Biochemist: What is the target, and where does the binder sit on it?

Structural biologist: It is ThiS, a bacterial thiamine biosynthesis protein. The binder, a nanobody, covers a site made of a short helix and neighbouring strands and loops. Nothing here is measured in a lab: the structures and the effect of each edit are all computed predictions.

Biochemist: The target sequence is: MSNKTDQITVQVNGESHTCSPQTQLPQLLEQLGLNPRLVAVEYNGEILHRQFWSETQMQDGDKIEIVTIVGGG

The starting nanobody, numbered sequentially rather than by an antibody scheme, is: QLQLVESGGGLVQPGGSLRLSCEASGFISGIIMTYWYRQAPGKQRELVAFISVDGNARYADSVKGRFTISRDNAKNTVYLQMNSLRPEDTAIYYCVTESDERGRFVDYWGKGTPVTVSS

Modelled complex:
Amino acid sequence: MSNKTDQITVQVNGESHTCSPQTQLPQLLEQLGLNPRLVAVEYNGEILHRQFWSETQMQDGDKIEIVTIVGGG
Amino acid sequence: QLQLVESGGGLVQPGGSLRLSCEASGFISGIIMTYWYRQAPGKQRELVAFISVDGNARYADSVKGRFTISRDNAKNTVYLQMNSLRPEDTAIYYCVTESDERGRFVDYWGKGTPVTVSS
């Protein structure tokens, strides 16, 4: 089994996740099954507002904290 | 277009309390999240707390247990109740709102309201 594309590893809530080097933040959230309107994202120590998500490409070693903001209302 | 007006800042002694308000007007139907940030002189802006339109809130560790963020949807206003204030809470506090405008996410910033905690 030979891969033509190297995988990168990011940390999501302290757990390792692998993805392709071309993965952007919205695609990572989709791979994790998360609704983008129901989460807040801290990217490498700073809250990243939604207007910047589609231009944020995952880098090897990125640290991502995802805060789910779903509740009883 | 969305406008944000902060109020409630001022001078208070250590251990005191203040309540900040952020009133939104204009196109409010797209609001997703509201944040409070603060920036002290010579320091980088830092997150204080945020709240979703559904009322779910999160806090920076430095303010947990002392600050409470809440919202009143009838008044389109988000509040930051600041208790047990310390000199390190001195900053200009900014209200920031993320809005979904026809599939496009846009941030709006208030002008800021200064808070000074000093004896």

Each round edits the parent sequence, meaning the best binder so far. Does F105L, in CDR3, leave binding better or worse?

Structural biologist: Far worse, by prediction. The binder's Phe105 lies against the target's Arg37, Arg50 and Gln51, and with leucine the nanobody cannot be placed reliably. A flat aromatic face probably suits those long polar side chains better than a small branched one.

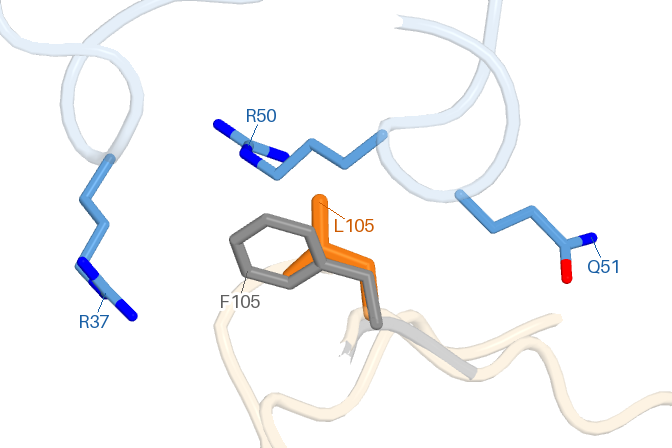
F105L is overlaid on the parent's pose, with the old side chain gray, the new one orange, and target residues Arg37, Arg50 and Gln51 blue. Throughout, dashed lines are the polar contacts of just the one model drawn; some don't hold up in repeat predictions, and the text doesn't count them.

Biochemist: Does D100T, also in CDR3, gain or lose affinity?

Structural biologist: Neither; predicted affinity is conserved, and the parent sequence stays. Asp100 forms a salt bridge with the target's Arg37, which threonine only grazes. The binder's Ser52 gains a hydrogen bond to the backbone of target Ile69, which may offset the loss.

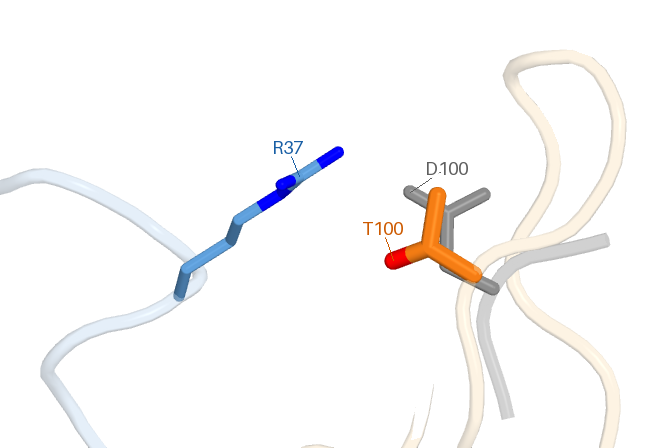
D100T is shown beside the target's Arg37.

Biochemist: What does M33W, in CDR1, do to affinity?

Structural biologist: It lowers predicted affinity sharply. Met33 rests on the target's Ile69. Tryptophan keeps that contact, reaches the target's Val39 and Ala40, and hydrogen-bonds to the Val39 backbone. Those added contacts don't explain the loss, though the bulky ring may be hard to accommodate.

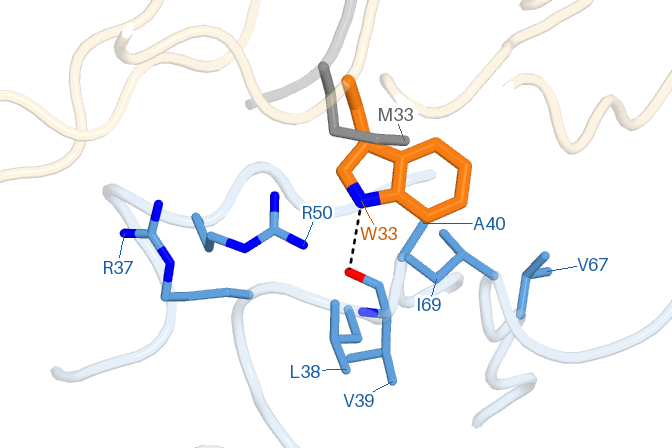
M33W is shown among target residues including Val39, Ala40 and Ile69.

Biochemist: What is your verdict on E98Y, in CDR3?

Structural biologist: Unfavourable; modelled binding goes far down. Glu98 packs against the target's His49 and Arg50, forms a salt bridge with Arg50 and hydrogen-bonds to its backbone. Tyrosine yields no dependable complex, plausibly because a large neutral ring cannot reproduce that arrangement.

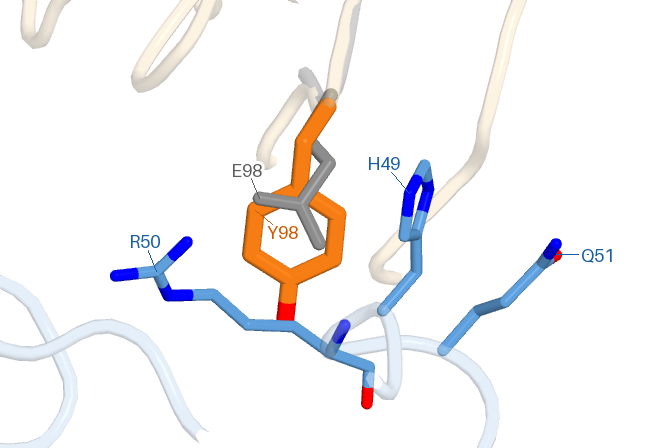
E98Y is laid onto the parent's pose near target His49, Arg50 and Gln51.

Biochemist: What outcome do you expect from E98H?

Structural biologist: Binding is predicted to be badly impaired, and no convincing binding mode emerges. Histidine is smaller than tyrosine and can hydrogen-bond, but it too lacks the negative charge that Glu98 offers the target's Arg50.

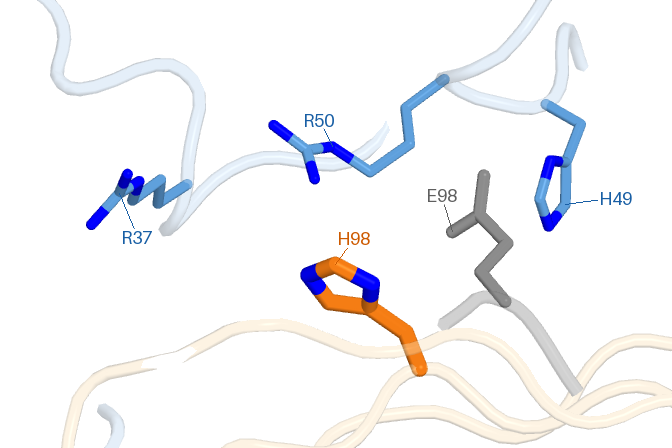
E98H appears with the target's Arg37, His49 and Arg50.

Biochemist: Would you rate F105W as positive, negative or null for affinity?

Structural biologist: Positive, the prediction says, and it joins the parent sequence. Trp105 lies against the target's Arg50 and Gln51, though here without phenylalanine's contact with Arg37. It gains no new partner, so my inference is that the broader, electron-rich ring makes more of the arginine and glutamine beside it.

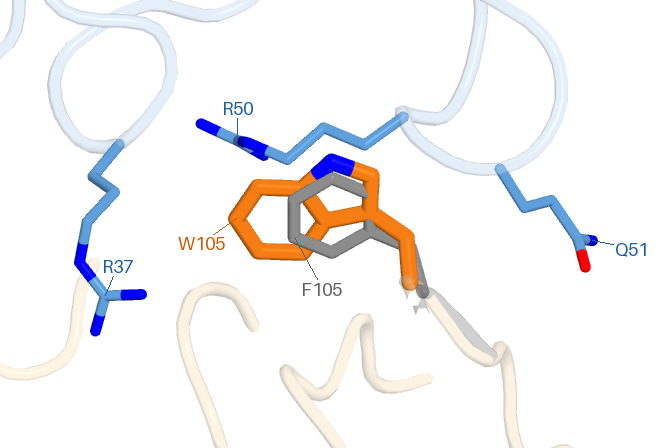
F105W is shown against target Arg37, Arg50 and Gln51.

Biochemist: With Trp105 in place, does I32V, in CDR1, leave the nanobody holding the target more or less tightly?

Structural biologist: Neither; computed binding looks about equal, so Ile32 stays. In this parent, isoleucine only brushes the target's Arg37 and Arg50, while valine settles against Arg50. These similar branched side chains seem interchangeable here.

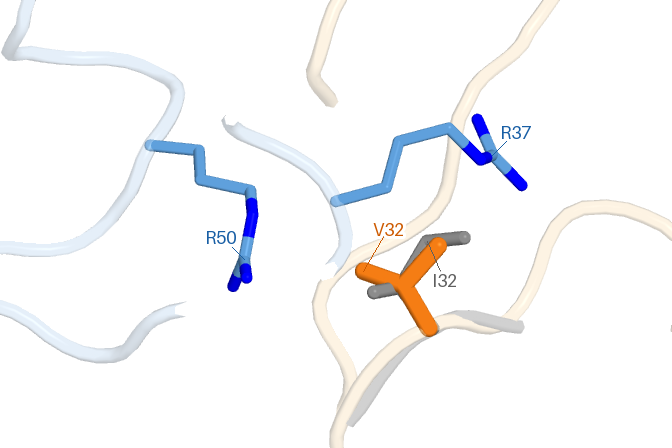
I32V appears beside the target's Arg37 and Arg50.

Biochemist: Does E98Y gain or lose affinity on the Trp105 parent?

Structural biologist: It loses a great deal of predicted affinity. Glu98 still engages the target's His49 and Arg50 in this parent, and the tyrosine variant again has no trustworthy placement. Tryptophan apparently cannot compensate.

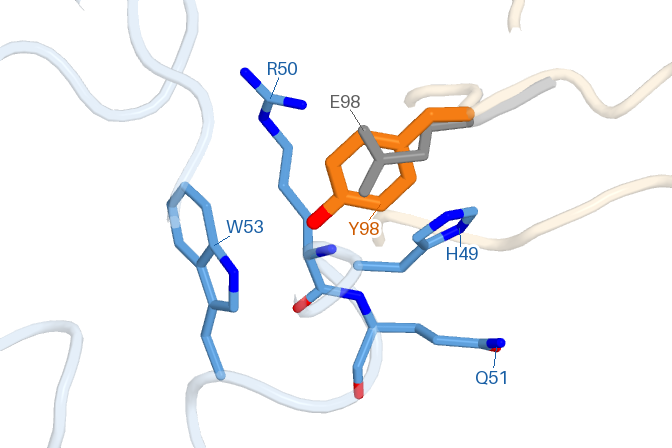
E98Y is overlaid on the parent's pose with target His49, Arg50, Gln51 and Trp53.

Biochemist: What does E98D do to affinity?

Structural biologist: It lowers it steeply in the prediction. Aspartate keeps the salt bridge and packing with the target's Arg50, but loses the hydrogen bond to that backbone and the contact with His49. A new backbone hydrogen bond from binder Asp107 to target Gln51 doesn't rescue it. Aspartate is one methylene shorter, so this position seems to need glutamate's reach as well as its charge.

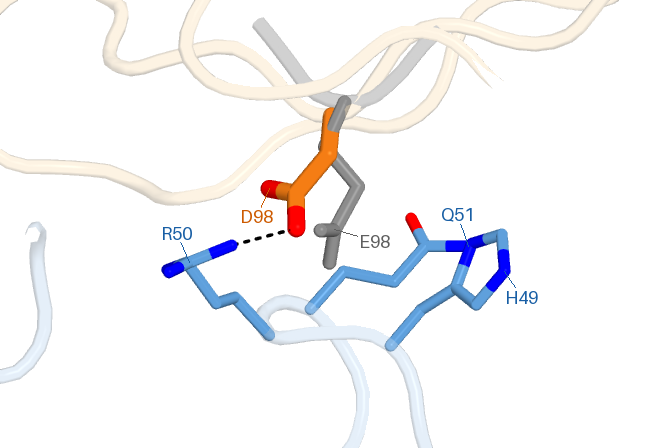
E98D is shown with the target's His49, Arg50 and Gln51.

Biochemist: What verdict would you give W105D?

Structural biologist: Unfavourable; expected binding falls a long way. The ring that covers the target's Arg50 and Gln51 is gone, and the complex becomes uncertain. An acid near arginines might look attractive, but this round and the leucine one suggest that aromatic surface is what counts here.

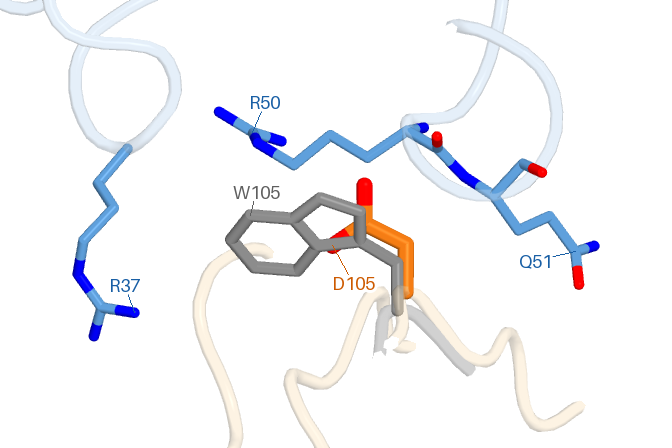
W105D is laid onto the parent's pose beside target Arg37, Arg50 and Gln51.

Biochemist: What is the expected outcome of D100L?

Structural biologist: Severely impaired binding is predicted. Leucine cannot form Asp100's salt bridge with the target's Arg37, and the nanobody finds no reliable position. Threonine gives up that bridge harmlessly, albeit on the earlier parent, so lost charge is probably not the whole story. The position may need something small and polar.

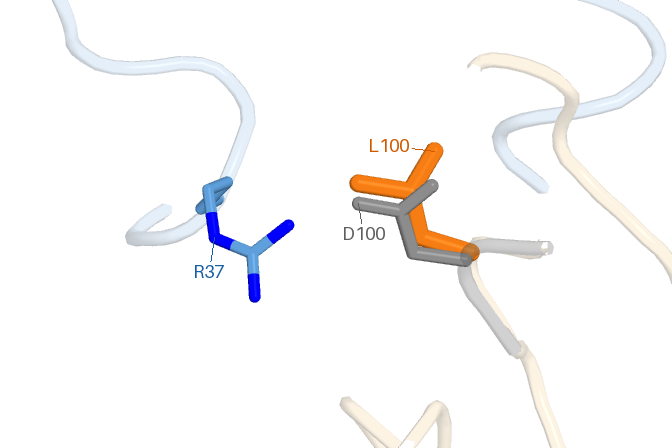
D100L is superimposed on the parent's pose next to target Arg37.

Biochemist: Is M33D positive, negative or null?

Structural biologist: Strongly negative, as modelled, with no credible complex to inspect. Met33 makes a hydrophobic contact with the target's Ile69. A short, charged aspartate would probably give that up and be costly to bury.

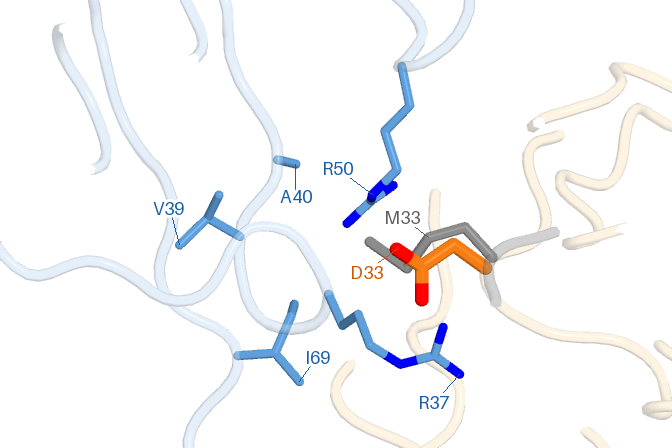
M33D is overlaid on the parent's pose near target residues including Val39, Ala40 and Ile69.

Biochemist: Does M33Y leave binding better or worse?

Structural biologist: Much worse, according to the prediction. Methionine's fit against the target's Ile69 gives way to a complex too uncertain to read. Taken with tryptophan and aspartate, that suggests a space suited to a slim, flexible, nonpolar chain.

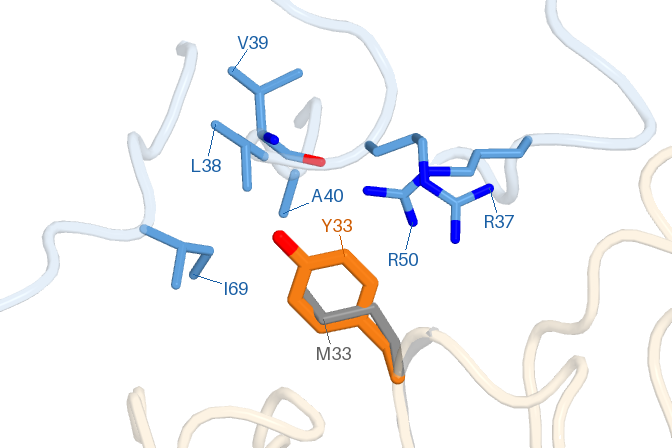
M33Y is laid onto the parent's pose among target residues including Leu38, Val39, Ala40 and Ile69.

Biochemist: Does R58I, in CDR2, gain or lose affinity?

Structural biologist: Neither; modelled affinity holds, and the parent sequence keeps Arg58. Arginine touches the target's Val67 and hydrogen-bonds to the Thr68 backbone. Isoleucine retains only the Val67 contact, while the binder's Val96 now meets target His49. That hydrogen bond appears dispensable.

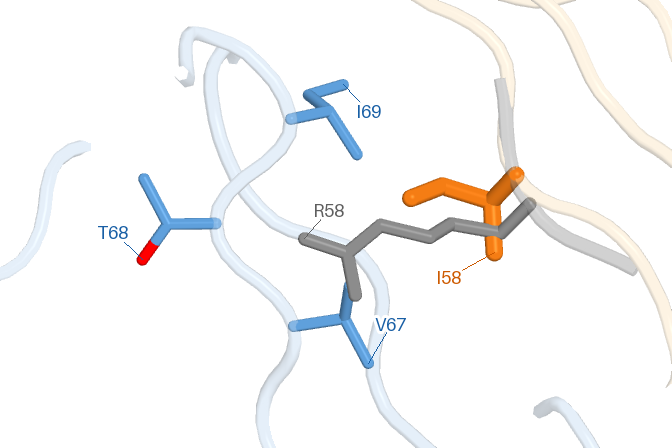
R58I is shown alongside target Val67, Thr68 and Ile69.

Biochemist: What does D107Y, in CDR3, do to affinity?

Structural biologist: It lowers computed affinity greatly. Asp107 nestles against the target's His49 and Gln51 and hydrogen-bonds to both, whereas the tyrosine variant has no well-defined binding mode. The long ring probably cannot fit where the compact carboxylate makes those bonds.

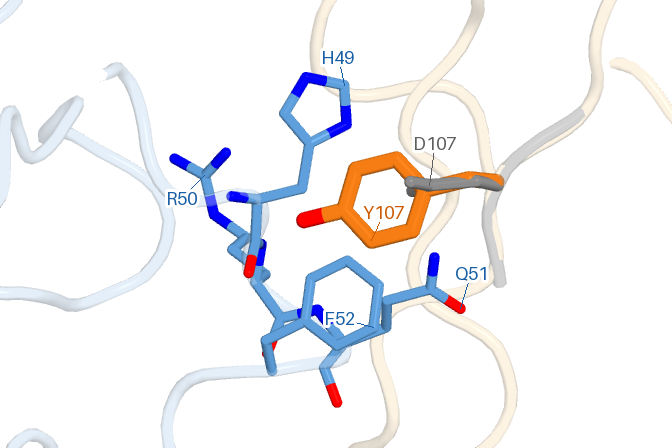
D107Y is superimposed on the parent's pose with target His49, Arg50, Gln51 and Phe52.

Biochemist: What is your verdict on N56F, in CDR2?

Structural biologist: Favourable; predicted binding goes up, and the edit is carried forward. Asn56 touches the target's Ile69, while phenylalanine spans Val67 and Ile69. Elsewhere, binder Asp54 gains a contact with target Val70, and binder Arg58 loses its hydrogen bond to the target's Thr68 backbone. Covering this hydrophobic patch plausibly outweighs the lost bond.

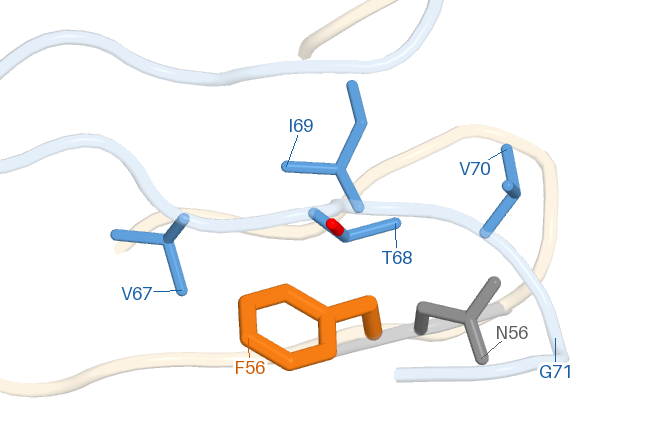
N56F is shown along the target stretch from Val67 to Gly71.

Biochemist: Which design comes out best overall?

Structural biologist: The one carrying F105W and N56F, which is predicted to bind far better than the starting nanobody, with a confidently modelled interface. Its sequence is: QLQLVESGGGLVQPGGSLRLSCEASGFISGIIMTYWYRQAPGKQRELVAFISVDGFARYADSVKGRFTISRDNAKNTVYLQMNSLRPEDTAIYYCVTESDERGRWVDYWGKGTPVTVSS

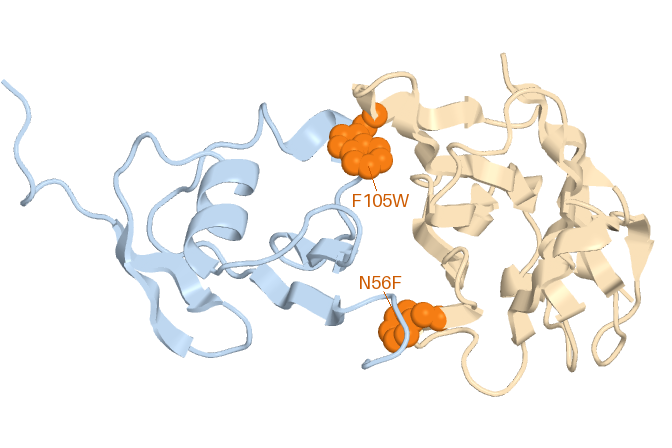
The whole final complex shows the target in pale blue and the binder in pale orange, with the F105W and N56F side chains as orange spheres.

Biochemist: So what does this target want from a binder?

Structural biologist: The predictions favour matching a polar region and a hydrophobic one. At the target's Arg37, His49, Arg50 and Gln51, they favour a CDR3 with Glu98 for charge and reach, Asp107 for compact hydrogen bonding, and a small polar residue at 100. Position 105 does best with a broad aromatic, and in the final complex Trp105 touches Arg37 as well as Arg50 and Gln51.

At the target's Val67 and Ile69, they favour nonpolar cover, from an aromatic Phe56 and a flexible Met33. The binder's Tyr35, Tyr37, Leu47 and Phe50 together meet the target's Ala40, Ile47 and His49, though no round tests them. Binder positions 32 and 58 each tolerate the one substitution tried.

The predictions argue against shortening Glu98 or swapping it for a ring, removing the aromatic at 105, putting a ring or an acid at 33, and placing leucine at 100 or tyrosine at 107.